# Mutating a nanobody against RimM

On the ribosome maturation factor RimM from Bacteroidota, this nanobody covers an extended loop and the strands beside it, a surface that mixes nonpolar, polar and charged side chains.

Target sequence: MNDYIQIGKITNTHGLEGRLSLMHNLGKNKELKQLKHIFIELKRESYIPFFINKITVDNDKELFLILDEVDSVEAAKALAGKEVYLSTEQYEKMKPKDQEVNFVGFEVWDEAFGLIGKVSAIFETPGQLLATVMHQEKEVIVPLNEQTIKSIQIQTKTLKLQLPEGLIEVYLED

Starting nanobody: QVQLVESGGGLVQVGGSLRLSCVVSGSYFHPLLMGWYRQAPGKRREMVADILFGGGTDYAGSVKGRFTISRDNAKKTSYLQMNNVKPEDTGVYYCRLLTLYDYWGQGTQVTVSS

The predicted pose of the binder on its target:
Amino acid sequence: MNDYIQIGKITNTHGLEGRLSLMHNLGKNKELKQLKHIFIELKRESYIPFFINKITVDNDKELFLILDEVDSVEAAKALAGKEVYLSTEQYEKMKPKDQEVNFVGFEVWDEAFGLIGKVSAIFETPGQLLATVMHQEKEVIVPLNEQTIKSIQIQTKTLKLQLPEGLIEVYLED
Amino acid sequence: QVQLVESGGGLVQVGGSLRLSCVVSGSYFHPLLMGWYRQAPGKRREMVADILFGGGTDYAGSVKGRFTISRDNAKKTSYLQMNNVKPEDTGVYYCRLLTLYDYWGQGTQVTVSS
Repeated sequence: MNDYIQIGKITNTHGLEGRLSLMHNLGKNKELKQLKHIFIELKRESYIPFFINKITVDNDKELFLILDEVDSVEAAKALAGKEVYLSTEQYEKMKPKDQEVNFVGFEVWDEAFGLIGKVSAIFETPGQLLATVMHQEKEVIVPLNEQTIKSIQIQTKTLKLQLPEGLIEVYLED
Repeated sequence: QVQLVESGGGLVQVGGSLRLSCVVSGSYFHPLLMGWYRQAPGKRREMVADILFGGGTDYAGSVKGRFTISRDNAKKTSYLQMNNVKPEDTGVYYCRLLTLYDYWGQGTQVTVSS
């Protein structure tokens, strides 16, 4: 099944030709020059392929792109702030292999709720991390940020959180 | 590219103090914590201290009460204040930045002499 993996966000536009700045989490990888297209989420769960005309790999967190059919300042500005994805196949070729931390399997505790369950997936957005936590057969999605994280214990694979009141219960209603 | 550069290591006498610094350069997303680890010759790397970006700290039992970790977000710098050092504190000290990726510095040598 083809899933999409978030890699970053269009943060700015440059010049008159519609050049885009993409902040990403793939590191400075020579394989990035081999990318032929990216997916941009234009609206919720609508991942549209954009083909790459030119790509510049300048540092480990930022790419500069000129995309086919995005050839004006106005067209590029319409993409600012949009989240960028790769297919699972693309991501496996491009991801930093020796530096990635596997949070899958971490046990998640909330100060009020207690044990929620284990992390099954991590989703990265430009503003925050989201973890999918399996609580009995239901997926509970929790934010991981400065406000929610109260402890990270890598050795015991444990996350302790203080989540907004009522958040967990929303996911348990169905 | 994200780089972590430690400084402040060197020779210190038993009972003395030393302050380590770690400056982070480059762009990264979603920082979770910064930490300090150490490795003595012939031993595996061990945690010394962690500080969450939200402010919480954690320490190895062997350094609790003697070492203090702190962070300056504006300077992208983590500090390890080492007080009342002991011979067993000798080793290479590594700075760590945890996001979804695990970044490490090259290390700085700390040697405690009698």

All structures and outcomes here are computed, not measured, with each mutation's effect inferred from how a structure prediction rates the interface. Numbering runs sequentially along each chain, without an antibody scheme. Each mutant is built on and compared with the reference, the best design so far.

## L98R

Binder L98, in the third binding loop (CDR3), rests against target V101 and I154. Arginine here is predicted to impair binding severely. The mutant cannot be placed reliably on the target, plausibly because a charged group is costly to bury among nonpolar side chains.

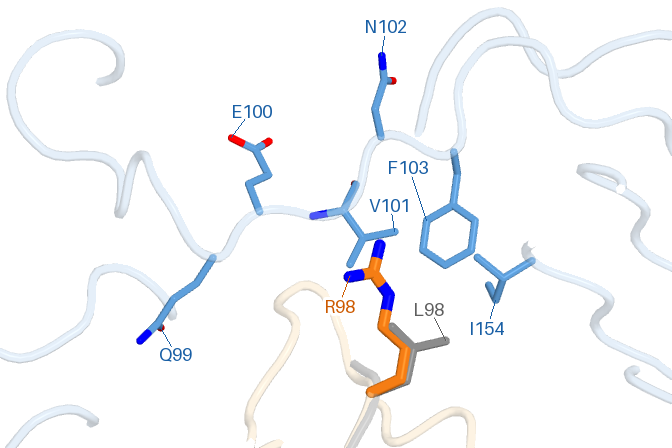
L98R overlaid on the reference pose near target V101, F103 and I154, with the old side chain gray, the new one orange and target residues blue. Each close-up shows one of several predicted models, with close polar atoms joined by dashes; the text counts only contacts that most of the models share.

## F53V and D102I

Binder F53 in CDR2 grazes target E146, while D102 in CDR3 lies against target V101 and shares a backbone hydrogen bond with target Q99. Together the mutations are predicted to improve binding, and this mutant becomes the reference.

The pose shifts: V53 settles against E146, I102 keeps the aspartate's contacts, and binder L98 reaches target I152 as binder L33 draws away from it. Isoleucine probably suits the neighboring valine better than a carboxylate does, but neither mutation can be credited alone.

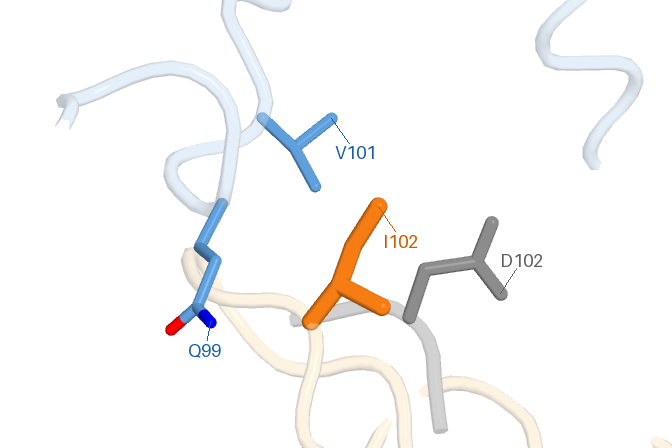
D102I beside target Q99 and V101.

## I102P

Proline replaces binder I102, which touches target V101 and pairs with the backbone of target Q99. This is expected to hurt badly, and no dependable pose emerges. Proline lacks an amide hydrogen and restricts the backbone, so it likely disrupts that pairing.

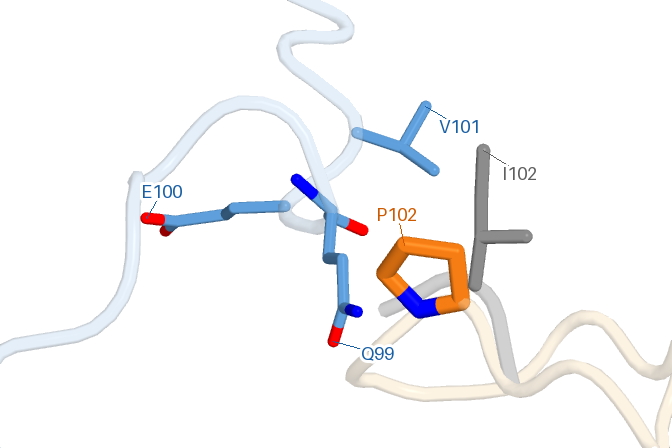
I102P overlaid on the reference pose, with target Q99, E100 and V101.

## G54S and D58N

In the binder's CDR2, G54 skims target E146, and D58 has no consistent partner in the reference. The prediction is a large loss of binding. With no trustworthy pose, contacts cannot explain it or show which mutation is responsible.

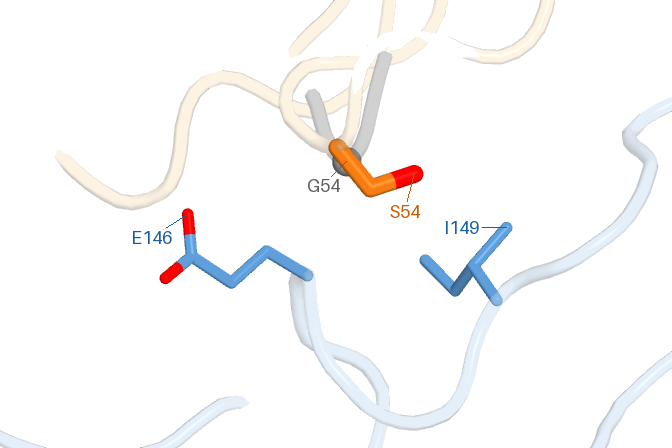
G54S overlaid on the reference pose near target E146 and I149.

## F29L

Binder F29, in CDR1, makes only glancing contact with target E124. Leucine is expected to help, and it is carried forward. L29 nestles against target E124 and P126, suggesting that a smaller, branched side chain fits this turn better than a rigid ring.

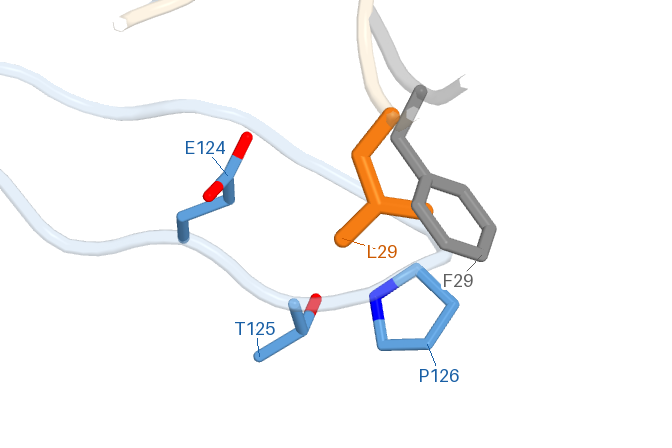
F29L beside target E124, T125 and P126.

## H30R

Binder H30 in CDR1 sits among target E124, Q128 and L129, hydrogen bonding to the backbone of T125 and Q128. Arginine is predicted to impair binding greatly, leaving no reliable pose. Although E124 offers an opposite charge, the longer side chain probably cannot reproduce histidine's close hydrogen bonding geometry.

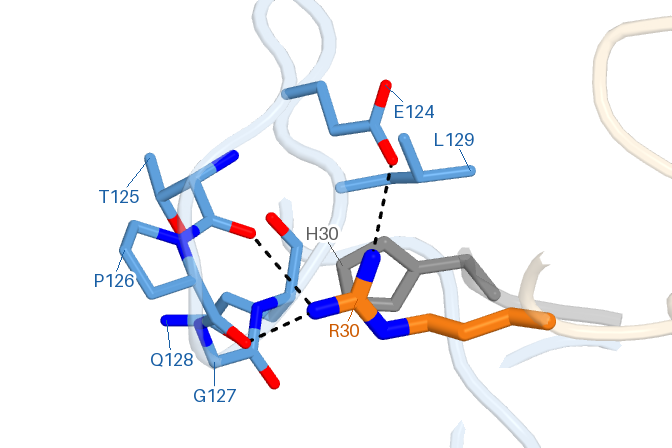
H30R with the target segment from E124 to L129.

## L32F

Binder L32, also in CDR1, contacts the nonpolar target residues F103, L129 and I152. Phenylalanine is expected to hurt considerably.

The ring keeps L129 and I152 and reaches target L144 and I149, but loses F103. Binder H30 trades its hydrogen bonds to the target backbone for one to E124, and binder L29 slips off E124. The extra bulk seems to disturb the rest of CDR1, a cost the new contacts do not repay.

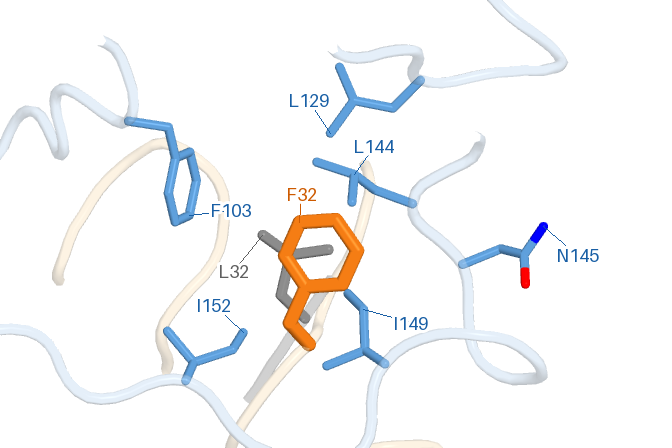
L32F among target F103, L129, L144, I149 and I152.

## L33M

Binder L33 in CDR1 only brushes target I152. Methionine is predicted to improve binding and joins the reference. The pose shifts, yet M33 touches I152 just as lightly, so the contacts do not explain the gain.

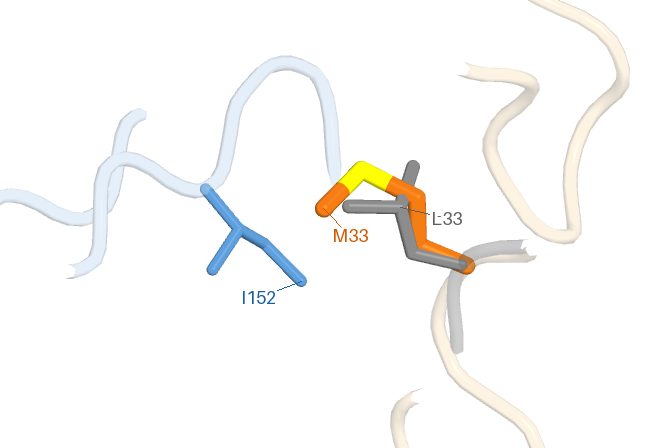
L33M near target I152, with the previous binder overlaid on the new pose.

## L52H and I102L

Binder L52 in CDR2 leans on target K150 and I152. Binder I102 now touches target Q99, V101 and I154, alongside its backbone bond to Q99. The pair of mutations is expected to hurt, so neither is kept.

H52 contacts target S151 and I152 and hydrogen bonds to the I152 backbone, but leaves K150. L102 retains the backbone bond and V101 while losing its other packing. These losses may outweigh the new bond and the packing gained by binder V53 and L98, though the two mutations' effects cannot be separated.

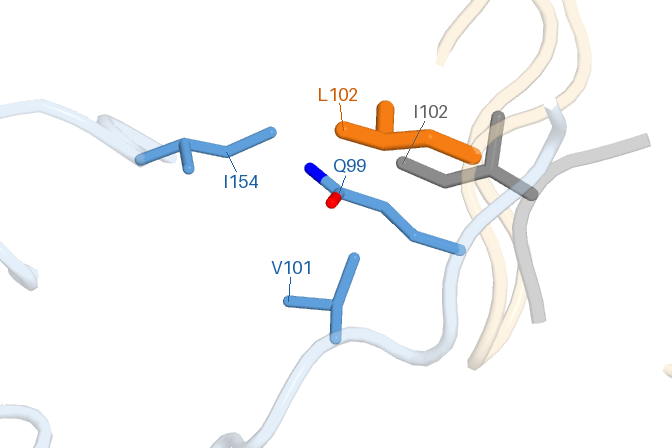
I102L with target Q99, V101 and I154.

## L32A

Alanine replaces binder L32 where it meets target F103, L129 and I152. Predicted binding falls sharply, and the mutant has no well-defined pose. Alanine probably leaves this hydrophobic patch unfilled. Taken with L32F, this suggests a site sized for leucine.

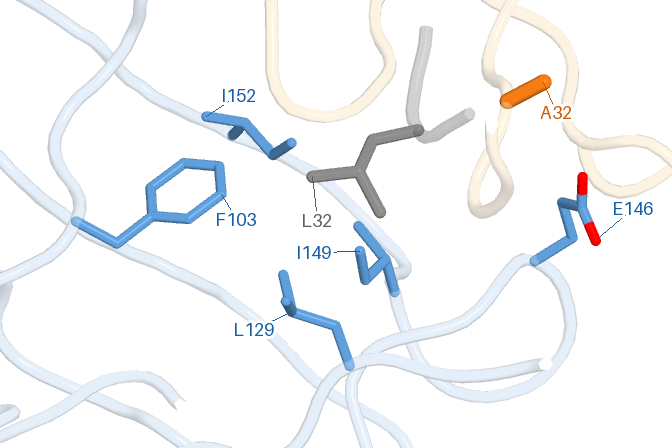
L32A facing target F103, L129 and I152.

## L29R

Binder L29 lies against target E124 and P126. Arginine in its place is predicted to impair binding. R29 forms a salt bridge with E124 but gives up P126, the pose moves, and binder H30 loses its bond to the target Q128 backbone. The charge pair apparently cannot make up for the poorer fit.

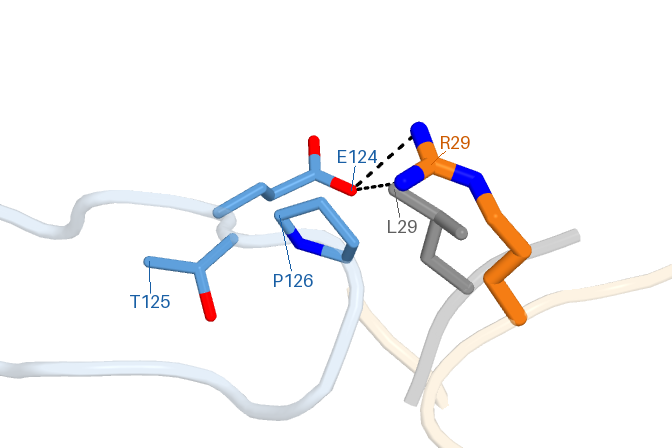
L29R beside target E124, T125 and P126.

## Y101S

Binder Y101 in CDR3 rests on target Q99 and E100. Serine leaves predicted binding essentially unchanged, and the reference keeps tyrosine. S101 only grazes target Q99, E100 and V101, and binder H30 loses its bond to target Q128. The ring's packing therefore seems to contribute little.

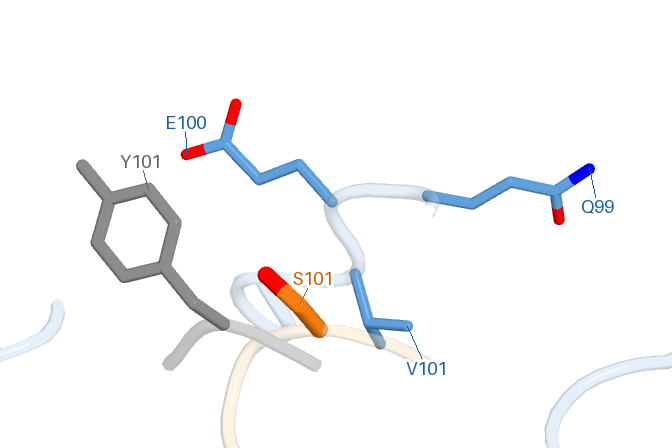
Y101S with target Q99, E100 and V101.

## L100G

Binder L100 in CDR3 fits among target F103, I122, E124 and L129, and its backbone pairs with that of target V101. Glycine is expected to hurt binding severely.

In a shifted pose, G100 pairs with target N102 instead, and binder I102 loses both its bond to target Q99 and its contact with V101. The leucine likely acts as an anchor that keeps the two backbones in register.

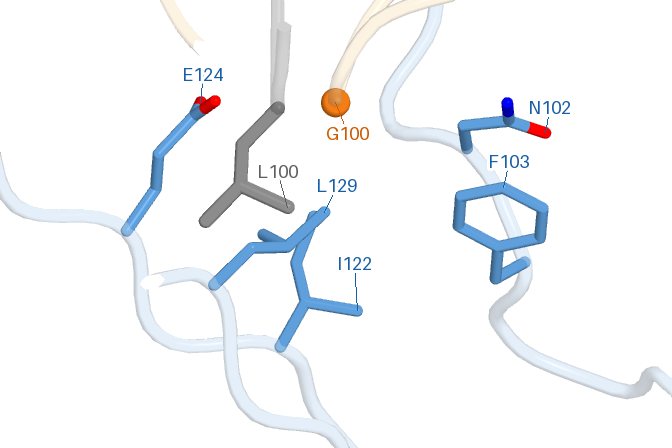
L100G amid target N102, F103, I122, E124 and L129.

## L29S and H30G

Binder L29 touches target E124 and P126, while binder H30 contacts E124, Q128 and L129 and bonds to the target backbone. Mutating both is predicted to impair binding heavily, and no credible pose is found. Lost packing, lost hydrogen bonds and a looser CDR1 could all contribute, with each mutation's share unknown.

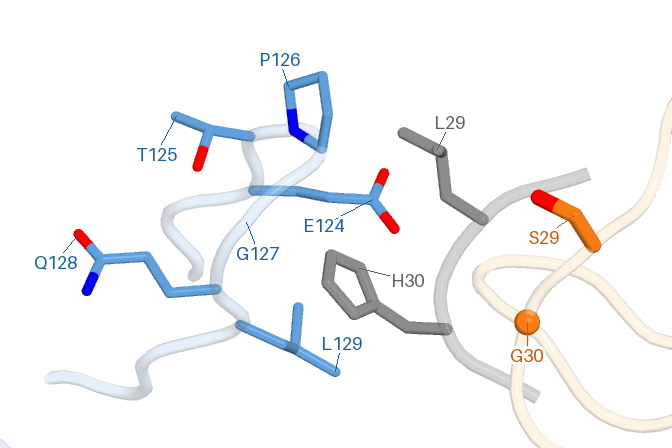
L29S and H30G overlaid on the reference pose, beside target E124 through L129.

## Y101E

Glutamate replaces binder Y101, which contacts target Q99 and E100. This mutation is expected to hurt. E101 scarcely reaches E100, binder I102 loses target I154, and binder Y103 loses target D98. Since serine is tolerated here, repulsion from the target's acidic E100 and D98 is a likelier cause than removal of the ring.

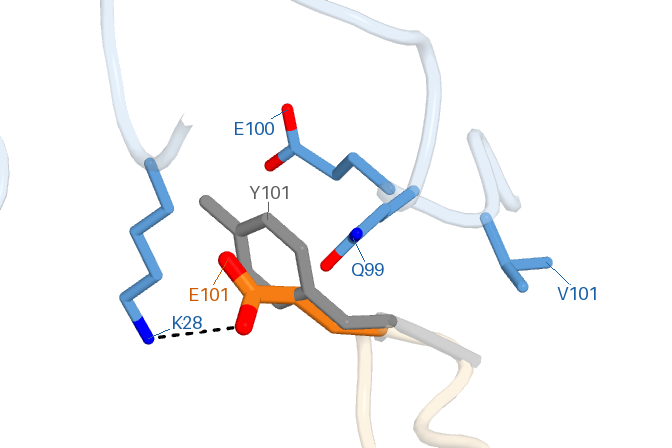
Y101E near target K28, Q99, E100 and V101, with the reference binder overlaid on the new pose.

## The final design: F29L, L33M, F53V and D102I

The last reference is the best design overall, with a confidently modelled interface and predicted binding much improved over the start.

Final nanobody: QVQLVESGGGLVQVGGSLRLSCVVSGSYLHPLMMGWYRQAPGKRREMVADILVGGGTDYAGSVKGRFTISRDNAKKTSYLQMNNVKPEDTGVYYCRLLTLYIYWGQGTQVTVSS

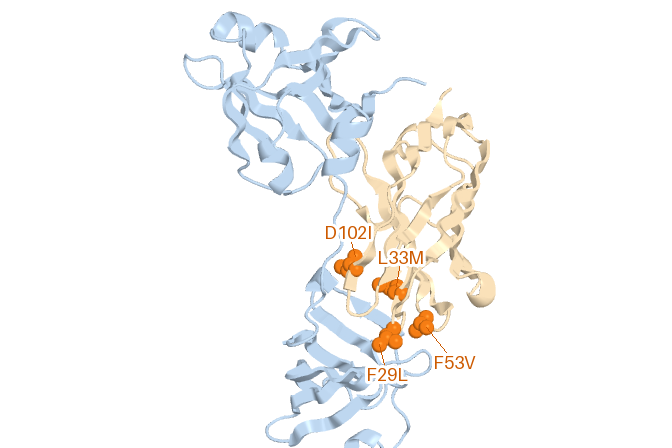
The final complex, with the target pale blue, the binder pale orange and side chains that differ from the start as orange spheres.

## What RimM wants from a binder

The predictions favor well-fitted aliphatic side chains against the target's nonpolar patch. Binder L32 and L100 both engage target F103 and L129, while binder L98 and I102 cover target I152, I154 and V101 between them. Backbone hydrogen bonds from binder positions 100 and 102 align CDR3 with the target loop. In CDR1, the predictions favor histidine at 30 to bond with the target backbone, and leucine at 29 against target P126.

Binder M33 is favored for unclear reasons, and V53 has support only together with I102. The modelled interface also includes untested framework contacts, such as binder R44 with target D60 and binder W104 with target P96 and K97.

On the binder, the predictions argue against arginine at 29, 30 or 98, proline at 102, a much smaller or larger side chain at 32, and glycine at 100. Position 101 appears to accept a small neutral residue, but glutamate there is best avoided.